# Nanobody mutations against a Brevundimonas VapC toxin

The target is a type II toxin-antitoxin system VapC family toxin from Brevundimonas.

Target sequence: MFYLDASIIVASVIREARTADVQDWWEAQRSDITFSAWTLTESISALSLRLRNGSITAAEKQNAVGFIRRIPNSYQRVPISEAHFLTAMRYTDQHELGLRAGDALHVAIAADFQHVVVTLDKKMADAANRLGVQVLLL

Starting nanobody, numbered sequentially along the chain: QVQLVEYGGGSVQAGGYLRLSCVASGSISSFDFMGWYRQAPGKERELVASITSGGSTDYADSVKGRFTISRDNAKNTVYLQMNSLKPEDTAVYYCAAYRFGRIADPYWGQGTQVTVSS

The predicted pose of the binder on its target:
């Protein structure tokens, strides 16, 4: 199972430099994809940032958010627990990793379900690898 | 690739109705979303209505209560029933088909003109 972070979702719903590569990978792996409520929350937050900095229009953001809110039931969501937050605390406490809190939570969730973290973020991928969590950098 | 063709556009008086059809050359059950967009002269293309493979619908505020999207998988067709039409609904209407994971790059039809006169 592939656990998607927000960078993968955002690249699929708006056009960015890596959109084509993410879309092709996603279609090839379609039956093995999962994510969490945290993935969706962070994706919407990232779209709001892109609107504030002028990278997308209000119409583009509204369209993307509408699709994120109605993800097909064919995709599985992994549940989030307090244990995931406690694991994320331990990860982000390791200052040499440079792992931000939001990314640490993704890695903690994926680790619990033994899923492969999928991301466009090299720093997140390097940190996950150092933690012994399976990761795919696209 | 799937081709999408829109039918049912035309001219109508305000308060009238039209029904648009979007016929796909292949199975629409392979798409996670189908939708209708419109573009008036000098305006950006905007979402009017969308429907998921599971039947969940969403509408722009400007058309809620007046427009209804539906799908018929056996006919590979998506419909837009447009009631209580207003001059502001005048636009080219486009059908779109989406797979989740490829939302930024949907399949589009060529569009059909809808004109609503006072």
């Amino acid at each position: 199972m592939f656990y998607l972070d927000a960078s993968i979702i955002v690249a699929s719903v708006i056009r960015e430099a890596r959109t084509a590569d993410v879309q092709d990978w996603w279609e090839a792996q379609r039956s093995d994809i999962t994510f969490s409520a945290w993935t969706l929350t962070e994706s919407i937050s990232a779209l709001s940032l892109r609107l504030r900095n002028g990278s997308i229009t209000a119409a583009e953001k509204q369209n993307a958010v509408g699709f994120i809110r109605r993800i097909p039931n064919s995709y599985q969501r992994v549940p989030i627990s307090e244990a995931h937050f406690l694991t994320a605390m331990r990860y982000t406490d390791q200052h040499e990793l440079g792992l931000r809190a939001g990314d640490a939570l993704h890695v903690a969730i994926a680790a619990d379900f033994q899923h492969v973290v999928v991301t466009l973020d090299k720093k997140m991928a390097d940190a996950a690898n150092r933690l012994g969590v399976q990761v795919l950098l696209l | 690739q799937v081709q999408l063709v829109e039918y049912g556009g035309g001219s109508v008086q305000a308060g009238g109705y039209l029904r648009l059809s979007c016929v796909a050359s292949g199975s629409i059950s392979s798409f996670d979303f189908m939708g209708w967009y419109r573009q008036a002269p000098g305006k950006e293309r905007e979402l009017v209505a969308s429907i998921t493979s599971g039947g969940s619908t969403d509408y722009a505020d400007s058309v809620k209560g007046r427009f209804t999207i539906s799908r018929d998988n056996a006919k590979n067709t998506v419909y837009l029933q447009m009631n209580s039409l207003k001059p502001e609904d005048t636009a080219v209407y486009y059908c779109a088909a989406y797979r989740f994971g490829r939302i930024a790059d949907p399949y589009w039809g060529q569009g059909t003109q809808v004109t609503v006169s006072s």

All structures and binding changes here are computed predictions, not experimental observations.

## Step 1: F33Y/I51S/S56D

Does F33Y/I51S/S56D gain or lose predicted affinity compared with the starting design?

It loses affinity in the model. In CDR1, Tyr33 keeps phenylalanine's contacts and adds hydrogen bonds to the target's backbone. In CDR2, however, positions 50, 51 and 56 all let go of target Arg70, which may outweigh that gain. The starting design remains the running best.

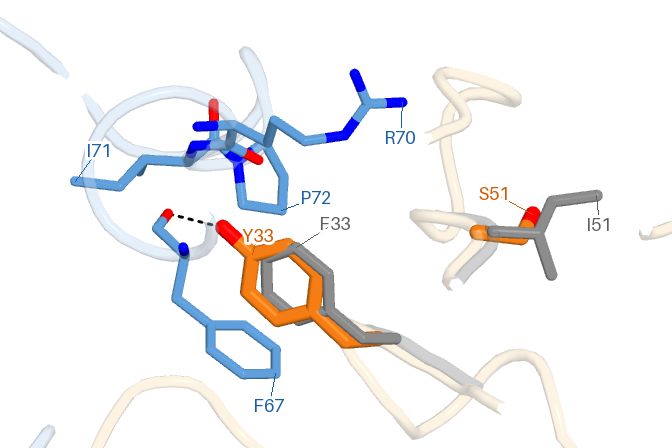
F33Y and I51S near target Phe67, Arg70, Ile71 and Pro72, with old side chains gray, new ones orange and target residues blue. Here and below, any dashes link polar atoms that lie close in one sampled model; the text goes by what most predictions agree on, which may be fewer bonds.

## Step 2: D32N

What is the predicted binding consequence of D32N?

Greatly reduced binding. Asp32 in CDR1 rests against target Pro72, but with asparagine the complex cannot be modelled reliably. That one contact does not explain why so small a change costs so much.

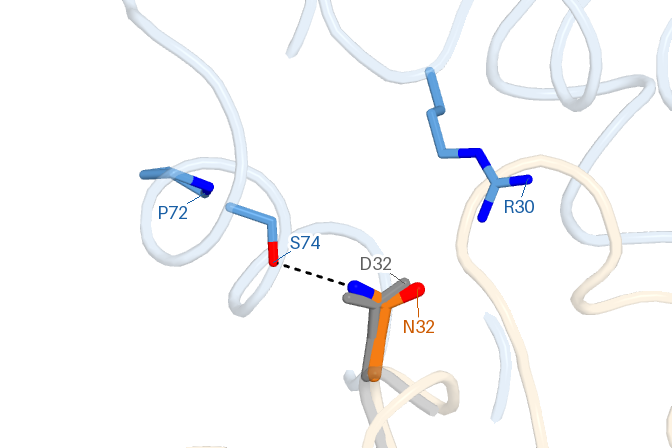
D32N near target Arg30, Pro72 and Ser74.

## Step 3: S56G/D58N/I103V

Is S56G/D58N/I103V predicted to weaken or strengthen the association?

It weakens it sharply, leaving no dependable binding arrangement. Ser56 and Asp58 lie by target Arg70, while Ile103 in CDR3 touches target Val13 and Phe67. Valine's shorter reach could matter, but so could the CDR2 mutations.

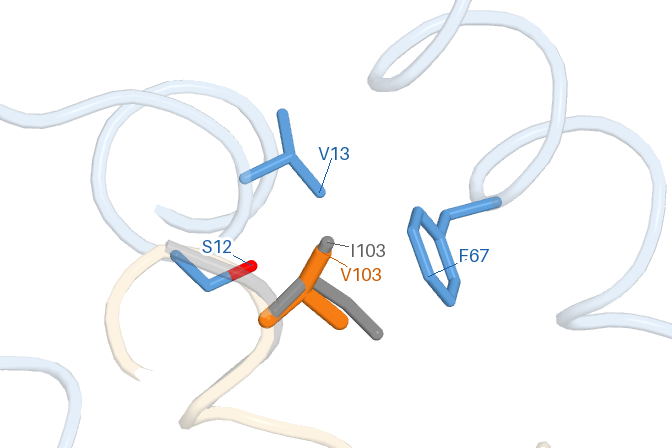
I103V near target Ser12, Val13 and Phe67.

## Step 4: G101L/R102K/D105S

Does G101L/R102K/D105S gain or lose predicted affinity?

It gains affinity in the model and becomes the running best. All three mutations lie in CDR3. Where Gly101 only grazed the surface, leucine contacts target Leu4, Ser12, Trp26 and Ile33. Lys102 keeps arginine's contact with target Gln23 and adds a salt bridge to Glu27. Ser105 trades a salt bridge with target Arg15 for hydrogen bonds to Arg15 and Gln23. Added nonpolar contact and charge pairing plausibly both help, though no mutation is tested alone.

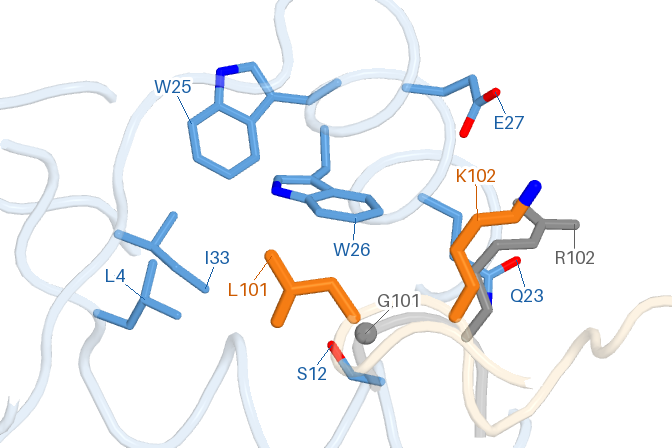
G101L and R102K near target Leu4, Ser12, Gln23, Trp26, Glu27 and Ile33.

## Step 5: T52S/Y98M/L101I

What does T52S/Y98M/L101I do to predicted binding?

It enhances it, and all three mutations are carried forward. Ser52 has less contact with target Arg70 than threonine had, and Met98 takes over tyrosine's place against target Phe67. Ile101 stays on target Trp26, gives up Leu4 and Ile33, and moves its backbone hydrogen bond from Ser12 to Gln23. Binder Asp58 also loses a salt bridge to target Arg70, so the contacts offer no clear reason for the gain.

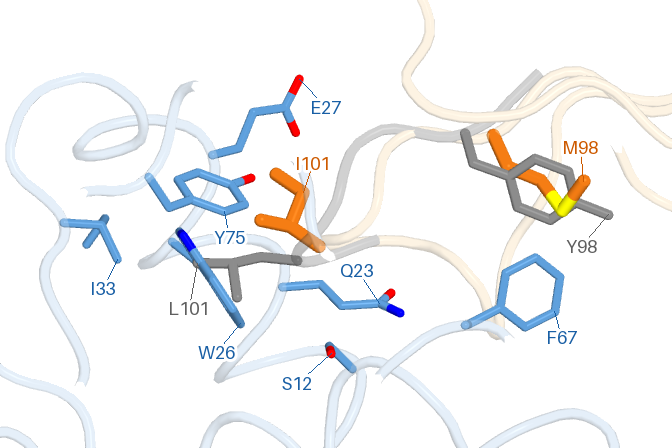
L101I and Y98M near target Ser12, Gln23, Trp26, Glu27 and Phe67.

## Step 6: D32F/K102A/I103W

Does D32F/K102A/I103W weaken or strengthen the modelled association?

It weakens it greatly. The nanobody shifts, with Ala102 taking Ile103's place at target Ser12, Val13 and Phe67, and Trp103 reaching toward target Arg15 and Thr19. Phe32 finds new contacts, but binder Phe33 leaves target Phe67 and Arg70, and the salt bridge to target Glu27 from position 102 disappears. The larger rings may not fit the earlier arrangement.

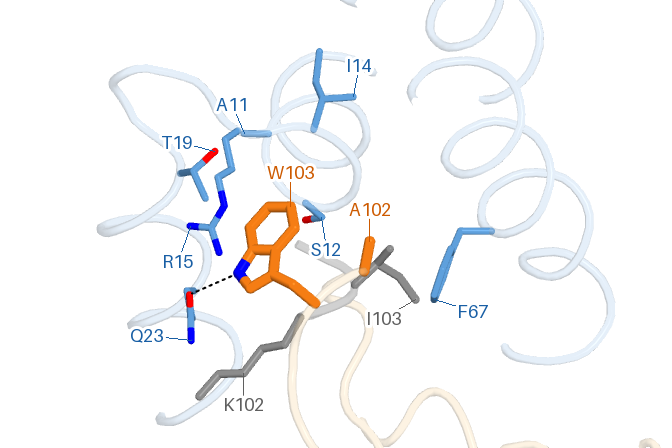
I103W and K102A near target Ser12, Arg15, Thr19, Gln23 and Phe67.

## Step 7: S50Y/I101T/I103F

Is S50Y/I101T/I103F expected to gain or lose affinity against the running best?

It is expected to lose a great deal, and its placement is uncertain. Ser50 hydrogen-bonds to target Arg70, and both it and Ile103 adjoin target Phe67, so two new rings could crowd that area. Threonine also offers target Trp26 less nonpolar surface than Ile101 does.

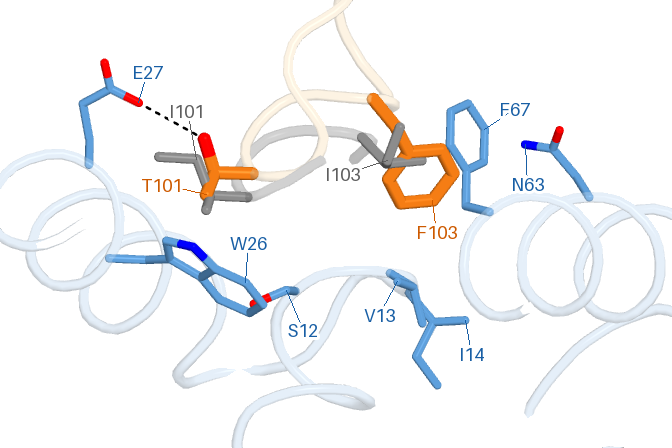
I101T and I103F near target Ser12, Val13, Trp26 and Phe67.

## Step 8: S30T/D58N/F100L

How does S30T/D58N/F100L affect predicted binding?

It reduces it severely, and no convincing complex emerges. Binder Ser30 and Asp58 have little or no target contact, whereas Phe100 sits among target Ile9, Val13, Trp26, Phe67, Ile68, Ile71, Pro72 and Tyr75. Losing its ring is the likeliest cause, although this step cannot isolate it.

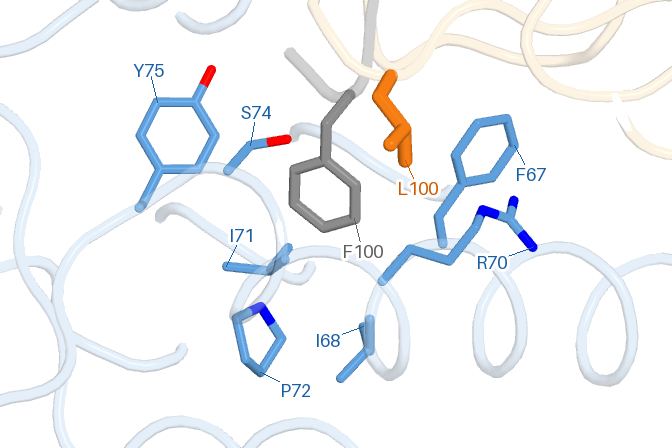
F100L near target Phe67, Ile68, Ile71, Pro72 and Tyr75.

## Step 9: F100M

Is F100M predicted to weaken or strengthen the association?

It weakens it drastically, with no trustworthy structure for the complex. Methionine is nonpolar too, but flexible and without a ring. Together with the leucine variant, this suggests that the target's hydrophobic pocket needs phenylalanine's broad, flat shape.

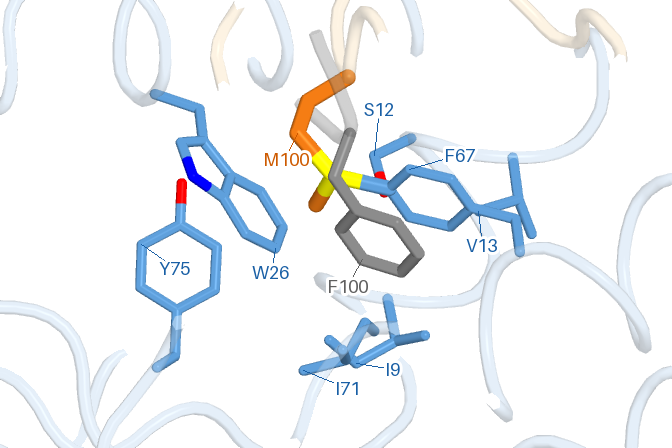
F100M near target Ile9, Val13, Trp26, Phe67, Ile71 and Tyr75.

## Step 10: R99W

Does R99W gain or lose predicted affinity?

It gains affinity in the model and becomes the running best. Arg99 in CDR3 formed a salt bridge with target Glu27; tryptophan instead lies against target Trp26 and Arg30. An indole suits both aromatic and arginine neighbours, and binder Lys102 still pairs with Glu27, which may make the lost bridge affordable.

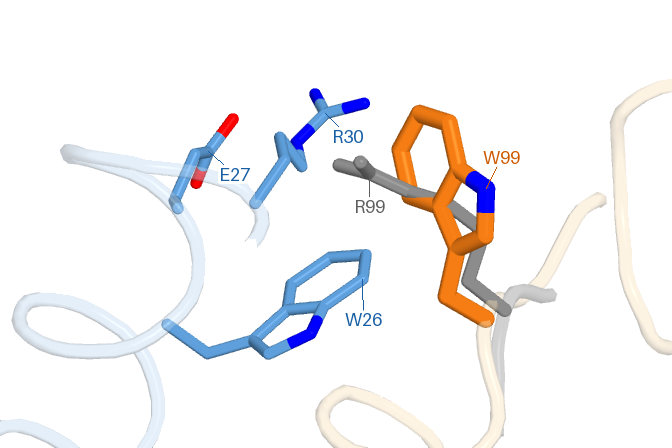
R99W near target Trp26, Glu27 and Arg30.

## Step 11: T57V/K102D/A104H

What is the computed binding consequence of T57V/K102D/A104H?

Much reduced binding. Position 57 stays marginal, but Asp102 replaces the salt bridge to target Glu27 with a like-charge encounter. His104 gains contacts around target Val13 and Thr19, yet the backbone hydrogen bonds from positions 101, 103 and 104 to target Ser12 all vanish. Repulsion and a displaced loop probably both contribute.

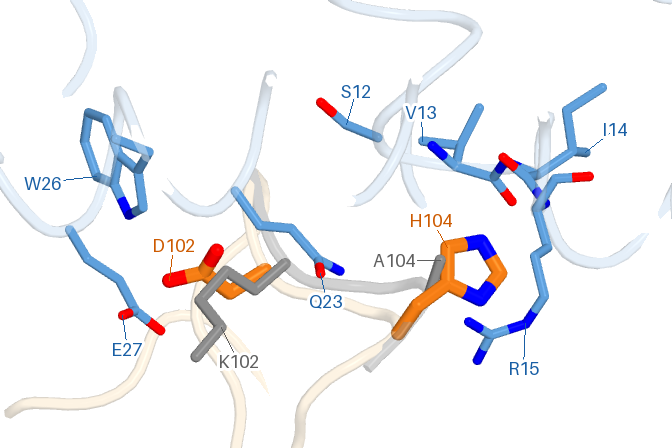
A104H and K102D near target Ser12, Val13, Arg15, Trp26 and Glu27.

## Step 12: S50E/S52N/A104R

Does S50E/S52N/A104R weaken or strengthen the predicted association?

It weakens it markedly. Glu50 turns a hydrogen bond with target Arg70 into a salt bridge, but binder Asn52 and Ser56 lose touch with that residue. Arg104 gives up alanine's backbone bonds to target Ser12 and Arg15 and brings a positive charge beside Arg15. As with histidine, a large side chain here seems to unseat the loop.

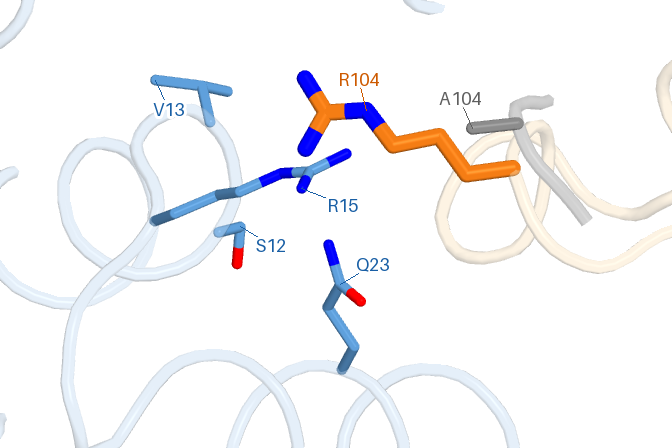
A104R near target Ser12, Val13, Arg15 and Gln23, with the old binder overlaid on the new pose.

## Step 13: W99K/I101F/P106S

Is W99K/I101F/P106S expected to gain or lose affinity?

A large loss is expected, and the binding geometry is unresolved. Lysine removes the indole that met target Trp26 and Arg30, while phenylalanine may be too bulky where Ile101 adjoins Trp26. Pro106 has no lasting target contact but could help shape CDR3.

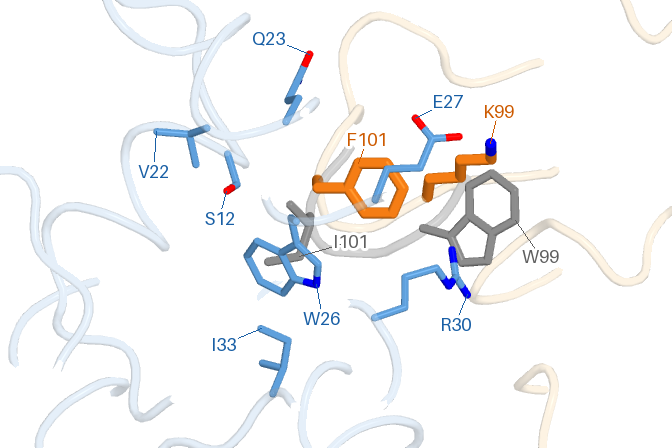
I101F and W99K near target Ser12, Trp26, Glu27 and Arg30.

## Step 14: M98Y/F100L/I101G

What happens to predicted binding with M98Y/F100L/I101G?

It falls steeply, and the nanobody cannot be placed with confidence. Tyr98 and Gly101 restore starting residues, the latter removing a side chain from beside target Trp26. Leu100 again takes the ring out of the hydrophobic pocket, which may be enough to explain the result.

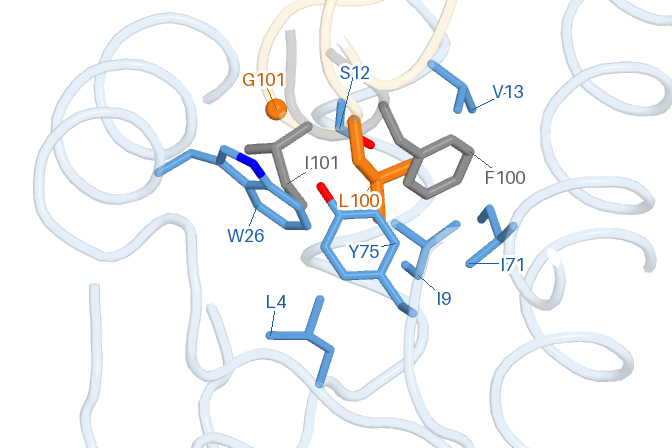
F100L and I101G near target Ile9, Val13, Trp26, Ile71 and Tyr75.

## Step 15: D32L

Is D32L predicted to weaken or strengthen the association?

It weakens it greatly, leaving no reliable model of the complex. In the running best, Asp32 touches target Pro72 and hydrogen-bonds to Tyr75, a bond leucine's side chain cannot make. Since asparagine also fared poorly, the charge itself may matter.

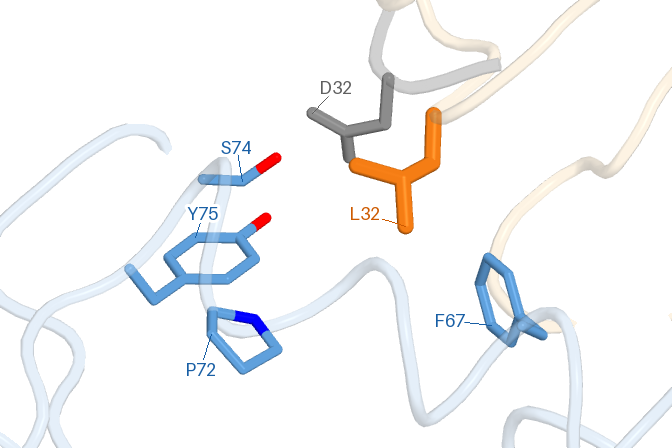
D32L near target Phe67, Pro72, Ser74 and Tyr75.

## Step 16: D32L/S50W/I103V

Does D32L/S50W/I103V gain or lose predicted affinity?

It loses heavily in the model, again without a settled position. Trp50 adds bulk where serine bonded to target Arg70, and Val103 shortens a side chain touching target Val13 and Phe67. D32L alone is already very costly, so little can be learned about either.

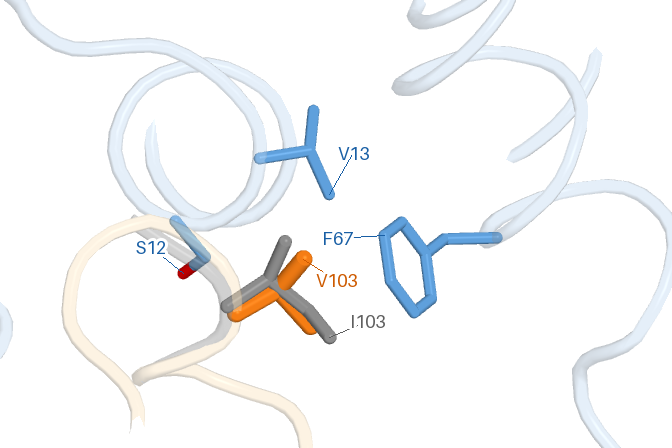
I103V near target Ser12, Val13 and Phe67.

## Step 17: D32E/D58N/S105I

What is the predicted binding consequence of D32E/D58N/S105I?

Strongly reduced binding, with the complex poorly defined. Glu32 keeps the charge but may overreach target Tyr75, and isoleucine lacks the hydroxyl that suits Ser105 to target Arg15 and Gln23. Asn58 removes a charge near target Arg70. Their separate effects are unknown.

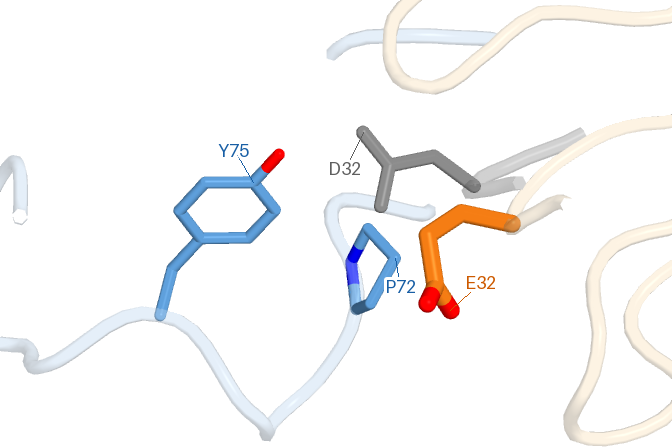
D32E near target Pro72 and Tyr75, with the variant overlaid on the earlier design's pose.

## What does this target want from a binder?

The best design overall comes from step 10 and carries T52S/Y98M/R99W/G101I/R102K/D105S. Its interface is modelled with confidence, and its predicted binding is far better than the starting design's.

Final sequence: QVQLVEYGGGSVQAGGYLRLSCVASGSISSFDFMGWYRQAPGKERELVASISSGGSTDYADSVKGRFTISRDNAKNTVYLQMNSLKPEDTAVYYCAAMWFIKIASPYWGQGTQVTVSS

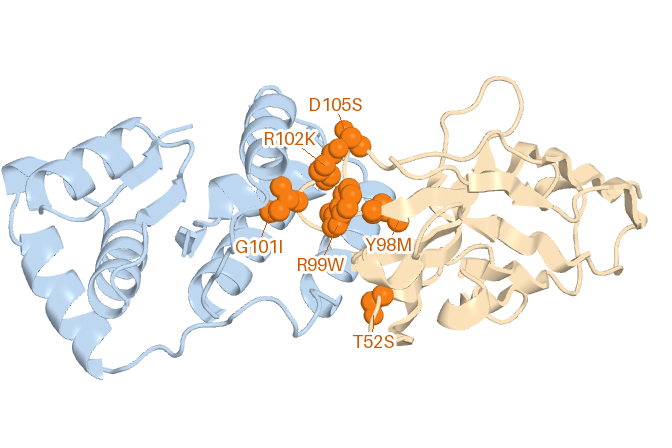
The whole final complex, with the target pale blue, the binder pale orange and side chains that differ from the start as orange spheres.

The predictions favor a CDR3 anchored by Phe100 among target Ile9, Val13, Phe67, Ile68 and Ile71, with Trp99 against target Trp26 and Arg30. They also favor aspartate at binder position 32, beside target Pro72 and Tyr75. Single mutations support these three choices.

The other preferences rest on combined mutations and modelled contacts. They point to a medium-sized aliphatic residue at 101, lysine at 102 facing target Glu27, and Ile103 and a small Ala104 holding the loop's backbone against target Ser12. Ser105 supplies polar contacts to target Arg15 and Gln23. Around target Phe67 and Arg70, the favored design keeps nonpolar Phe33, Leu47 and Met98, with small, hydrogen-bonding serines at 50 and 56.

The predictions argue against replacing Asp32 or Phe100 and, less directly, against bulk at 50, 103 or 104 and like charges beside target Glu27 or Arg15. New contacts appear to be a poor trade when they cost the existing hydrogen bonds to target Ser12 or Arg70 without other gains along CDR3.